The target is a Flp pilus assembly protein RcpC/CpaB domain-containing protein from Streptomyces, and the sequence used here may be one domain of it. Its binding site spans a short helix, several strands and the neighboring loops, with hydrophobic side chains lying among charged ones.

Target sequence: MSAPIRIADAATVRLLSPGDCVDVLMIGSEDTSARVVASSVRVAHVPKSGDTGPGDGADGALIVVSVPRRTATVLAGAAADSRLAVTLC

The binder is a 66-residue minibinder with two helices.

Starting sequence: SNVYELFQRFWDELERKLREYNRKLREARAAGDEEGVRRYERALALFYRIIAQGAEQQEWVARRRQ

The two are predicted to dock like this:
Amino acid sequence: MSAPIRIADAATVRLLSPGDCVDVLMIGSEDTSARVVASSVRVAHVPKSGDTGPGDGADGALIVVSVPRRTATVLAGAAADSRLAVTLC
Amino acid sequence: SNVYELFQRFWDELERKLREYNRKLREARAAGDEEGVRRYERALALFYRIIAQGAEQQEWVARRRQ
Repeated sequence: MSAPIRIADAATVRLLSPGDCVDVLMIGSEDTSARVVASSVRVAHVPKSGDTGPGDGADGALIVVSVPRRTATVLAGAAADSRLAVTLC
Repeated sequence: SNVYELFQRFWDELERKLREYNRKLREARAAGDEEGVRRYERALALFYRIIAQGAEQQEWVARRRQ
């Protein structure tokens, strides 16, 4: 399924392209730990620079990923508790 | 094990992955693999974004605890 996730760092999103394979990490809110919460996630859509214009960058940026429903649930839970980041597979 | 030891272990794993990407970048350059070069340069840029966010998170947490 296609699932929206919010990446806390807008500069990160500018490095992504549709079709990229990424591992999604959560950055801990209390201890600054980094953990992989989903592996081999495909990027389906990345917003254009116009979509992230002035005023939108303060909250990070939205990307759409193609994942199984179970993974989308995990990502939604992680995003509610902490900041999400990505690395390329 | 305490929180600081767990944090150090995650950074060590990320550092090892960073070294692997640097090696793969050198291999791609030697092979003339332009797509590989672009891929591993992006991979390194993303790793540096993670490091920057960790530093920012530490400052944010410290301010809140004051």

All structures and binding effects described here come from computational prediction, and none has been measured. Each variant mutates the working design, meaning the best binder so far, and is compared with it.

## Variant 1: Arg49Tyr

Problem: On the binder's second helix, Arg49 forms a salt bridge with target Asp9 and rests against Ala11. What does Arg49Tyr do?

Solution: The mutation is predicted to be damaging, and no reliable bound pose emerges. Tyrosine has no positive charge to pair with target Asp9, which probably explains the loss. Arg49 stays.

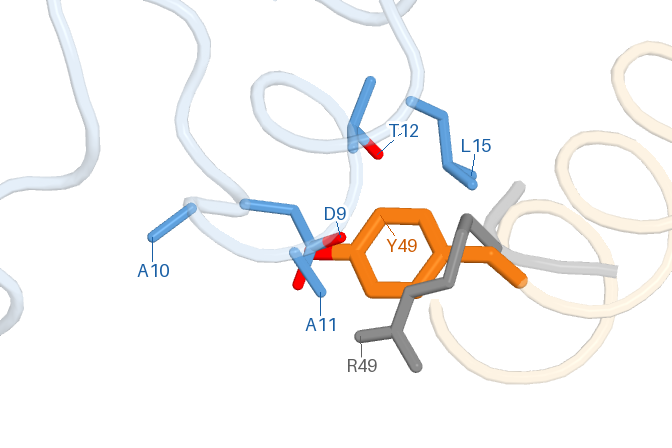
Arg49Tyr is laid onto the earlier pose near target Asp9, Ala11 and Leu15, with the old side chain gray, the new one orange and target residues blue. In every panel, a dashed line is a polar contact in that particular model; some don't hold up in repeat predictions, and the text doesn't count them.

## Variant 2: Ala43Gly and Gln57Met

Problem: In the second helix, binder Ala43 sits against target Leu88, and binder Gln57 hydrogen-bonds to the backbone of target Ser29. How do Ala43Gly and Gln57Met fare together?

Solution: The pair scores below the working design and cannot be placed with confidence. Glycine removes a packing methyl group and tends to loosen helices, while methionine lacks glutamine's hydrogen-bonding amide. Either could be responsible.

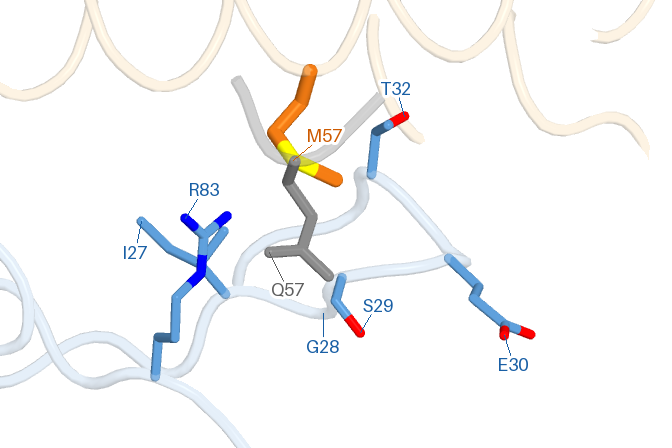
Gln57Met is shown with target Ile27, Gly28, Ser29 and Arg83.

## Variant 3: Phe47Met and Gln53Glu

Problem: Binder Phe47 only grazes target Thr87, while Gln53, further along the same helix, lies against target Asp9. What follows from Phe47Met with Gln53Glu?

Solution: The combination is computed to be unfavorable, and its pose is uncertain. Repulsion between the new glutamate and target Asp9 is plausible, though the methionine may also contribute.

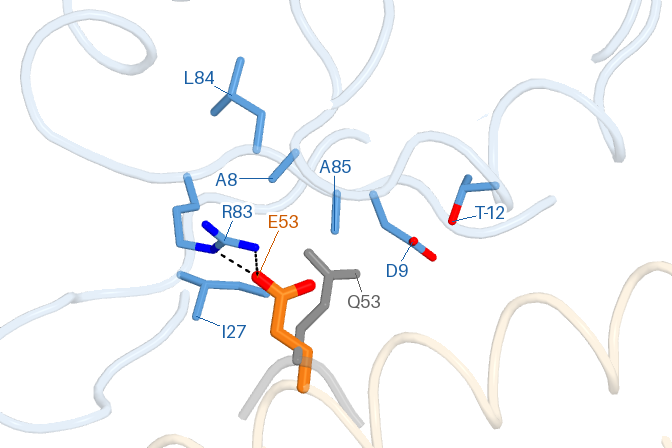
Gln53Glu appears with target Ala8, Asp9, Ile27 and Arg83.

## Variant 4: Arg39Glu

Problem: Early in the second helix, binder Arg39 hydrogen-bonds to the backbone of target Cys89. What happens when Arg39Glu reverses its charge?

Solution: This variant scores below the working design, with no dependable pose. A charged glutamate cannot donate a hydrogen bond as arginine does, so the link to the target backbone is probably lost.

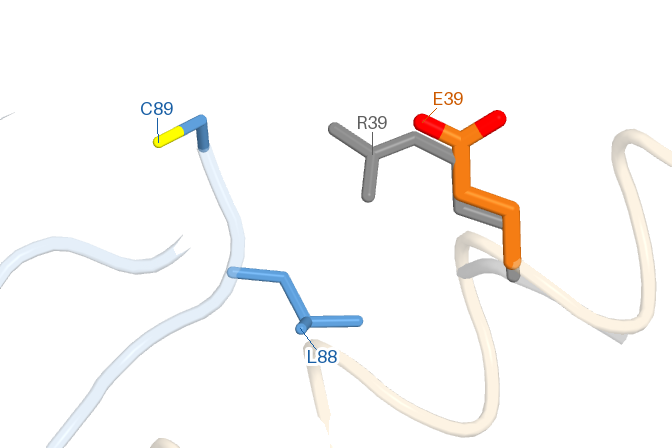
Arg39Glu is laid onto the earlier pose beside target Leu88 and Cys89.

## Variant 5: Ala43Ser and Ala45Thr

Problem: Binder Ala43 and Ala45 touch target Leu88 and Leu15, respectively. What is the effect of Ala43Ser with Ala45Thr?

Solution: Together they are predicted to be damaging, so the starting sequence remains the working design. The pose is unresolved, but hydroxyl groups may suit these leucine surfaces poorly, and both new residues favor a helix less than alanine does.

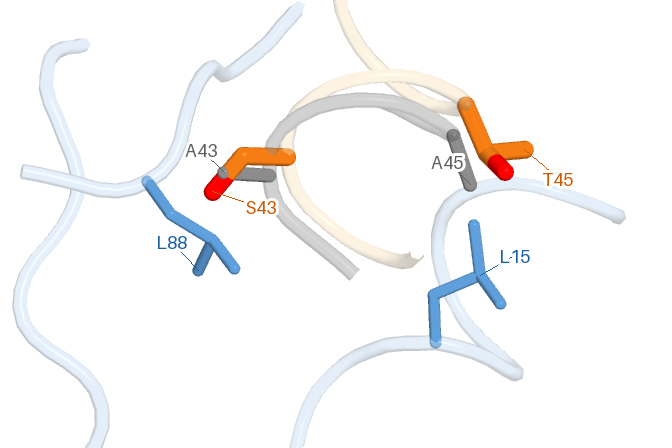
Ala43Ser and Ala45Thr are shown with target Leu15 and Leu88.

## Variant 6: Arg9Pro and Leu46Ile

Problem: Binder Arg9, in the first helix, has no steady target contact, whereas Leu46, in the second, nestles among target Thr12, Leu15, Leu16 and Leu88. How do Arg9Pro and Leu46Ile compare?

Solution: The pair is predicted to be advantageous and joins the working design. Ile46 meets target Leu15, Val86 and Leu88, while binder Ala45 loses touch with target Leu15. Isoleucine may fit this hydrophobic patch better, but its effect is not isolated. Proline usually disrupts helices, and the contacts do not explain its role.

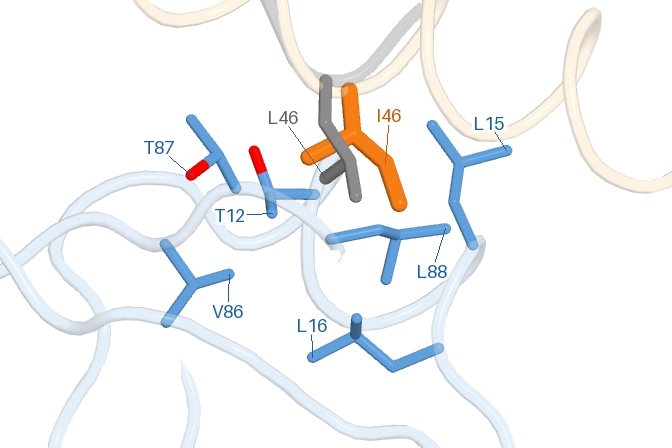
Leu46Ile is shown among target Thr12, Leu15, Leu16, Val86 and Leu88.

## Variant 7: Trp60Arg and Arg65Met

Problem: Near the end of the binder's second helix, neither Trp60 nor Arg65 contacts the target consistently. What comes of Trp60Arg with Arg65Met?

Solution: The variant scores above the working design and replaces it. Arg60 lies near target Arg83, a like charge, and Met65 has no steady partner, so their own contacts do not explain the gain. The effect may be indirect: binder Leu6 now meets target Glu30, and binder Phe7 meets target Ile27 and Gly28, although binder Ile46 leaves target Val86.

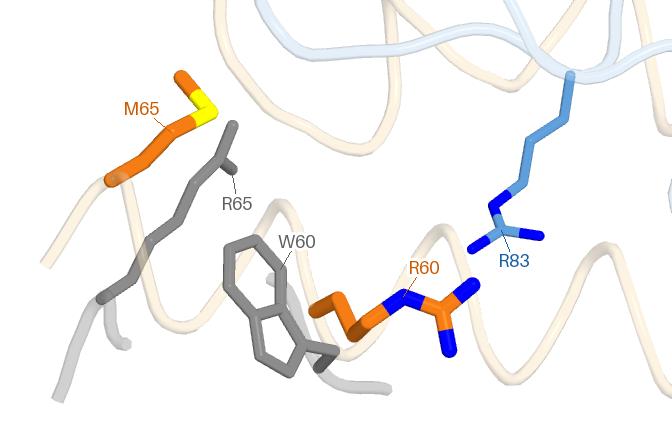
Trp60Arg and Arg65Met are shown with target Arg83, with the old binder laid onto the new pose.

## Variant 8: Tyr21Phe and Arg42Met

Problem: Binder Tyr21 touches target Leu88 and hydrogen-bonds to its backbone. Binder Arg42 also touches that leucine, bonds to the backbone of target Leu15 and forms a salt bridge with target Asp20. What do Tyr21Phe and Arg42Met do?

Solution: They are computed to be strongly unfavorable, leaving no trustworthy pose. Both keep nonpolar bulk but remove polar groups, which suggests that at least one of these polar anchors matters.

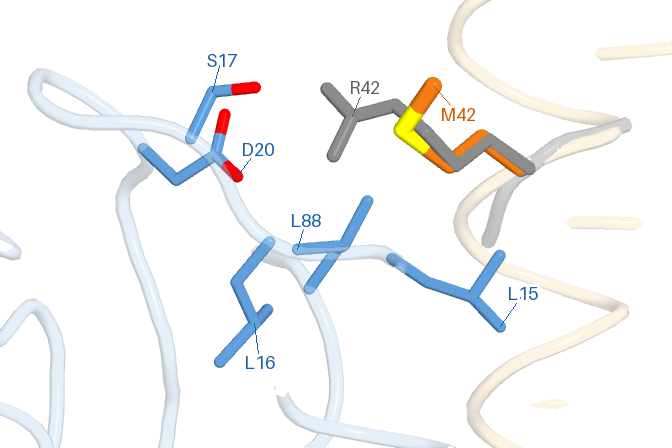
Arg42Met is laid onto the earlier pose near target Leu15, Asp20 and Leu88.

## Variant 9: Glu13Asn and Arg49Tyr

Problem: On the first helix, binder Glu13 lies across target Leu25 and Val36, while binder Arg49 still pairs with target Asp9 and touches Ala11. How does Glu13Asn fare alongside Arg49Tyr?

Solution: The variant scores far below the working design. The shorter Asn13 reaches only target Leu25, and Tyr49 touches target Ala11 and Leu15 without a salt bridge. Since Arg49Tyr alone is also unfavorable, the missing charge pair likely accounts for part of the drop.

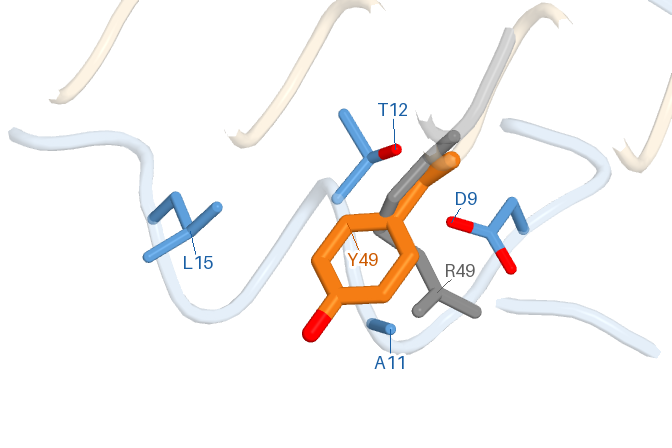
Arg49Tyr appears with target Asp9, Ala11, Thr12 and Leu15.

## Variant 10: Phe10Tyr

Problem: Phe10, on the binder's first helix, presses against target Ile27 and Ala34. What happens when Phe10Tyr adds a hydroxyl?

Solution: The mutation is predicted to be damaging. Tyr10 only brushes target Ala34, and binder Leu6, Phe7 and Arg39 each lose a contact. The longer, more polar side chain seems to fit this nonpolar spot poorly and shift the binder.

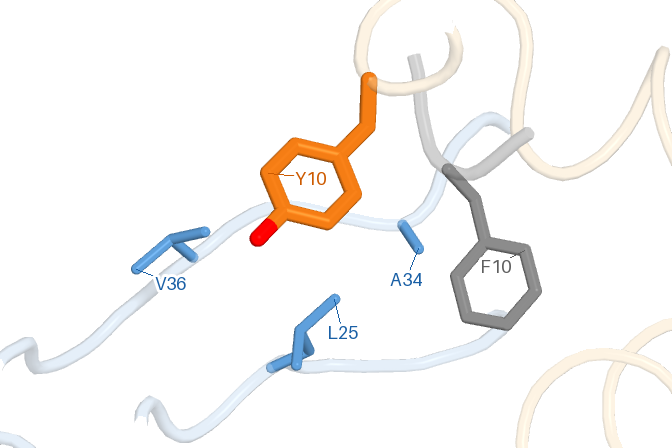
Phe10Tyr is shown near target Leu25, Ala34 and Val36, with the old binder laid onto the new pose.

## Variant 11: Ile46Phe and Arg64Lys

Problem: Binder Ile46 contacts target Thr12, Leu15 and Leu88, and binder Arg64 lies against target Glu30 in a salt bridge. What is the result of Ile46Phe with Arg64Lys?

Solution: The result is computed to be highly unfavorable, and the binder cannot be placed reliably. An aromatic ring may be too large for a space that accepts leucine and isoleucine. Lysine keeps the charge, though its shorter reach could also matter.

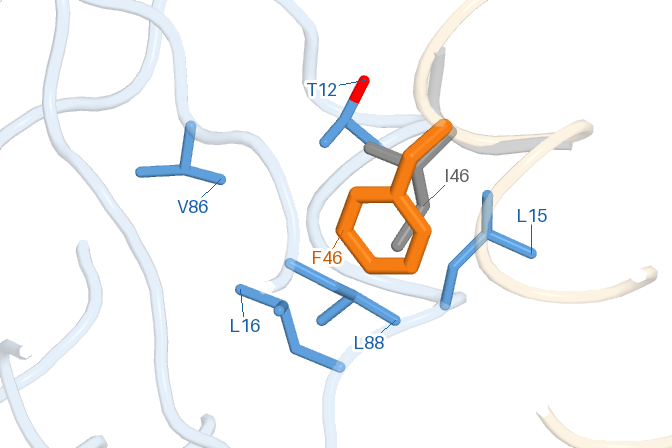
Ile46Phe is shown among target Thr12, Leu15, Leu16, Val86 and Leu88.

## Variant 12: Leu6Asp and Phe10Trp

Problem: Binder Leu6 leans on target Glu30, and binder Phe10 on target Ile27 and Ala34. How do Leu6Asp and Phe10Trp change things?

Solution: The pair is predicted to be severely damaging. Asp6 makes no lasting contact, Trp10 meets target Leu25 and Ala34, and binder Phe7, Glu13 and Val61 lose packing. Target Glu30 may repel the aspartate, or the larger ring may displace the helix.

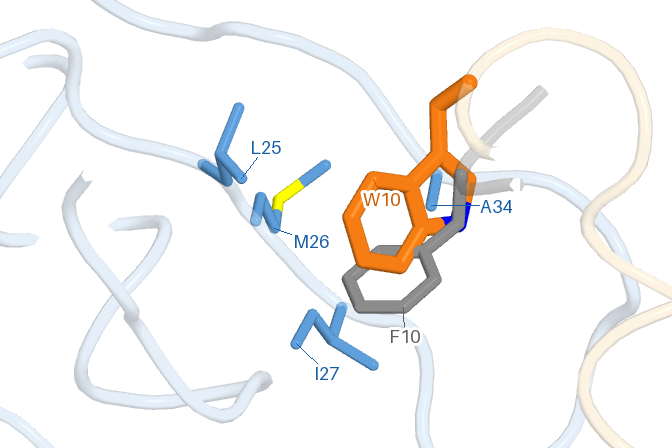
Phe10Trp appears with target Leu25, Met26, Ile27 and Ala34.

## Variant 13: Phe47Asn

Problem: In the working design, Phe47, midway along the second helix, has no stable contact with the target. What does Phe47Asn do?

Solution: It is computed to be favorable and is carried forward. Asn47 only skims target Thr87, while binder Leu6 gains packing and a backbone hydrogen bond with target Ser33. Removing a bulky ring may let the binder settle differently, but the local contacts offer little explanation.

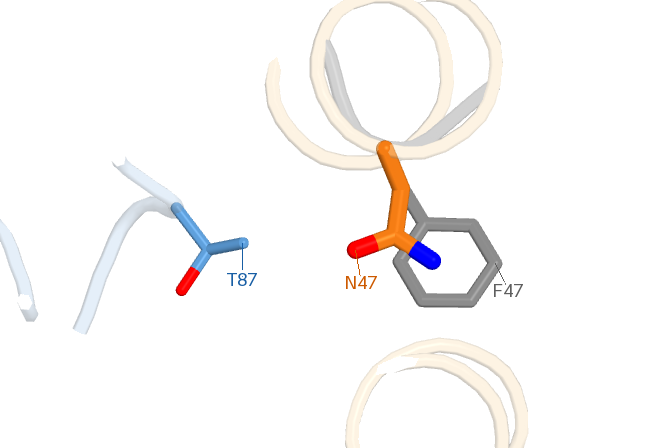
Phe47Asn is shown beside target Thr87.

## Variant 14: Gln57Glu

Problem: Binder Gln57 now rests on target Ile27 and hydrogen-bonds to the backbone of target Gly28. What happens with Gln57Glu?

Solution: The mutation is predicted to be tolerated, scoring about level with the working design, which keeps Gln57. Glu57 still touches target Ile27 and trades the hydrogen bond for a salt bridge with target Arg83. The two interactions may be of similar value.

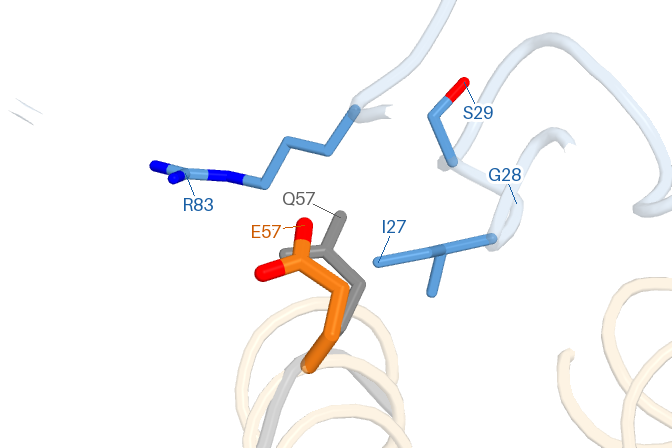
Gln57Glu appears with target Ile27, Gly28, Ser29 and Arg83.

## Variant 15: Glu13Tyr and Gly54Ile

Problem: Binder Glu13 covers target Leu25 and Val36 near the like charge of target Asp23, and binder Gly54 scarcely reaches target Ile27. How do Glu13Tyr and Gly54Ile fare?

Solution: They score below the working design. Tyr13 keeps the packing and hydrogen-bonds to target Asp23 and Thr87, and Ile54 meets target Ile27. However, binder Leu6 loses contacts with target Glu30, Ser33 and Ala34. Added bulk at either position may ease the first helix away from this loop.

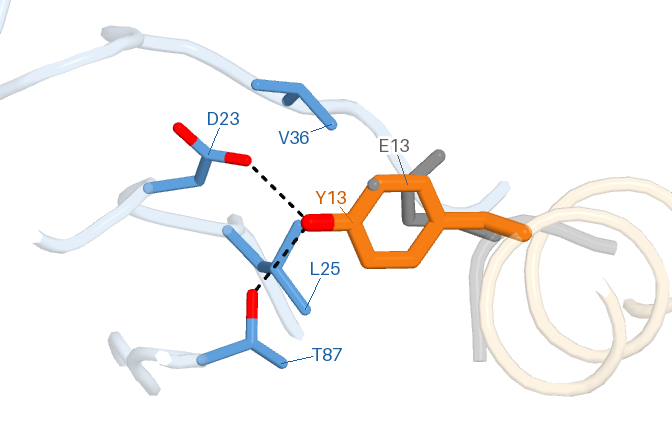
Glu13Tyr is shown with target Asp23, Leu25, Val36 and Thr87.

## Variant 16: Leu6Gly and Gly54Leu

Problem: Binder Leu6 touches target Glu30 and Ser33, and its backbone hydrogen-bonds to target Ser33 and Ala34. Binder Gly54 just grazes target Ile27. What follows from Leu6Gly with Gly54Leu?

Solution: This combination is predicted to be very damaging. Leu54 reaches target Ile27 and some contacts form elsewhere, but Gly6 has no steady partner, and binder Phe7 and Phe10 both leave target Ile27. Glycine may loosen the first helix, or bulk at position 54 may crowd it away, which would also fit the previous variant.

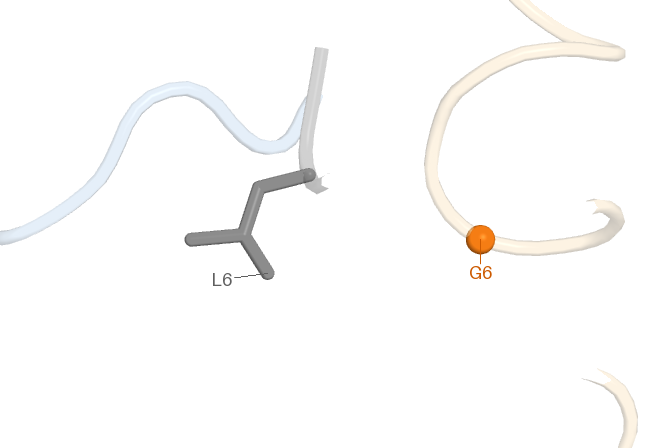
Leu6Gly is shown with the old binder laid onto the new pose and no target residue drawn.

## Variant 17: Phe7Val

Problem: The ring of binder Phe7 lies on target Ile27 and Gly28. What does Phe7Val do?

Solution: The variant scores far below the working design. Val7 meets target Thr32 and Ser33 instead, and despite new contacts elsewhere, binder Leu6 loses its hold on target Glu30 and Ser33. The large ring probably helps seat the first helix against this loop.

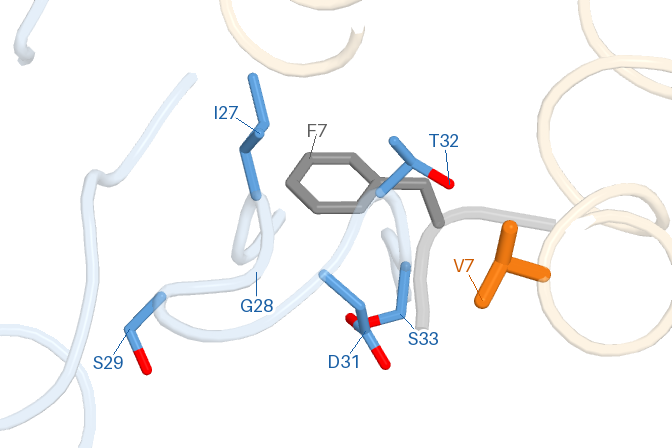
Phe7Val appears with target Ile27, Gly28, Thr32 and Ser33.

## Variant 18: Lys17Gln

Problem: On the first helix, binder Lys17 forms a salt bridge with target Asp23, touches Thr87 and hydrogen-bonds to the backbone of Leu88. What is the effect of Lys17Gln?

Solution: The mutation is computed to be unfavorable, so Lys17 stays. Gln17 touches and hydrogen-bonds to target Thr87, and binder Tyr21 gains a bond to the backbone of target Cys89. These apparently do not make up for lysine's charge and reach.

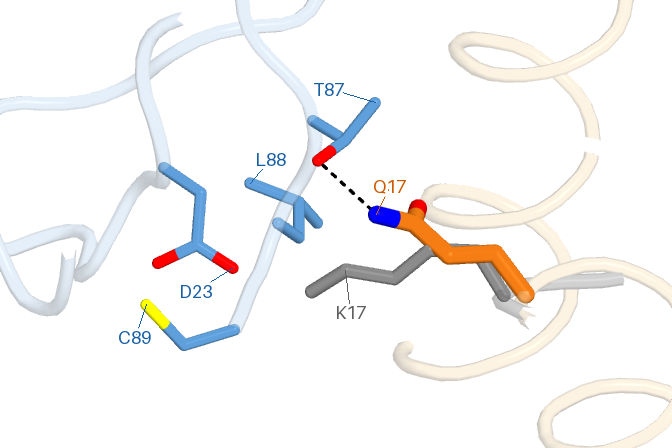
Lys17Gln is shown with target Asp23, Thr87, Leu88 and Cys89.

## What the target wants

The best design is variant 13, which carries Arg9Pro, Leu46Ile, Phe47Asn, Trp60Arg and Arg65Met. It scores far above the start, and its interface is predicted with confidence.

Final sequence: SNVYELFQPFWDELERKLREYNRKLREARAAGDEEGVRRYERALAINYRIIAQGAEQQERVARRMQ

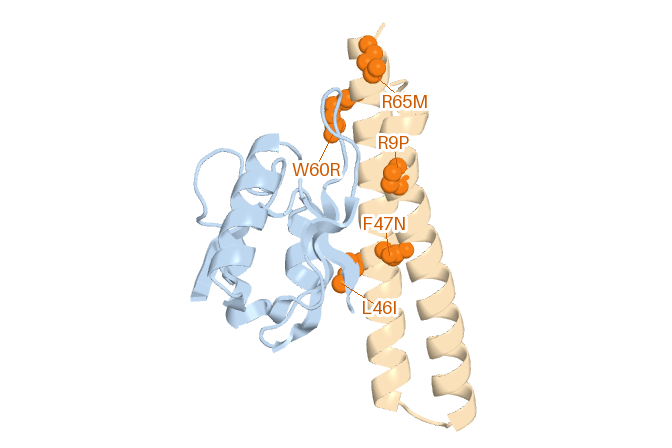
The final complex shows the target in pale blue and the binder in pale orange, with side chains that differ from the start as orange spheres.

The predictions favor closely fitted hydrophobic side chains in two places. On the first helix, binder Phe7 and Phe10, with Leu6 alongside, cover the target stretch from Leu25 to Ala34. On the second, binder Ile46 and the small Ala43 meet the patch around target Leu15 and Leu88, although the evidence for those two and for Leu6 comes from paired mutations.

Around these patches, the predictions favor positive charges and hydrogen-bond donors. Binder Lys17, Arg42 and Arg49 pair with target Asp23, Asp20 and Asp9, respectively, while binder Tyr21 and Arg39 reach the target backbone at Leu88 and Cys89. Asparagine is preferred to phenylalanine at binder position 47, and position 57 accepts glutamine or glutamate.

The predictions argue against removing those positive charges, shrinking binder Phe7 or adding a hydroxyl to Phe10. Less certainly, they disfavor an aromatic ring at binder position 46, bulk at 54, and acids at 6 or 53. Extra contacts are not favored when they come at the cost of the first helix's fit against the target loop.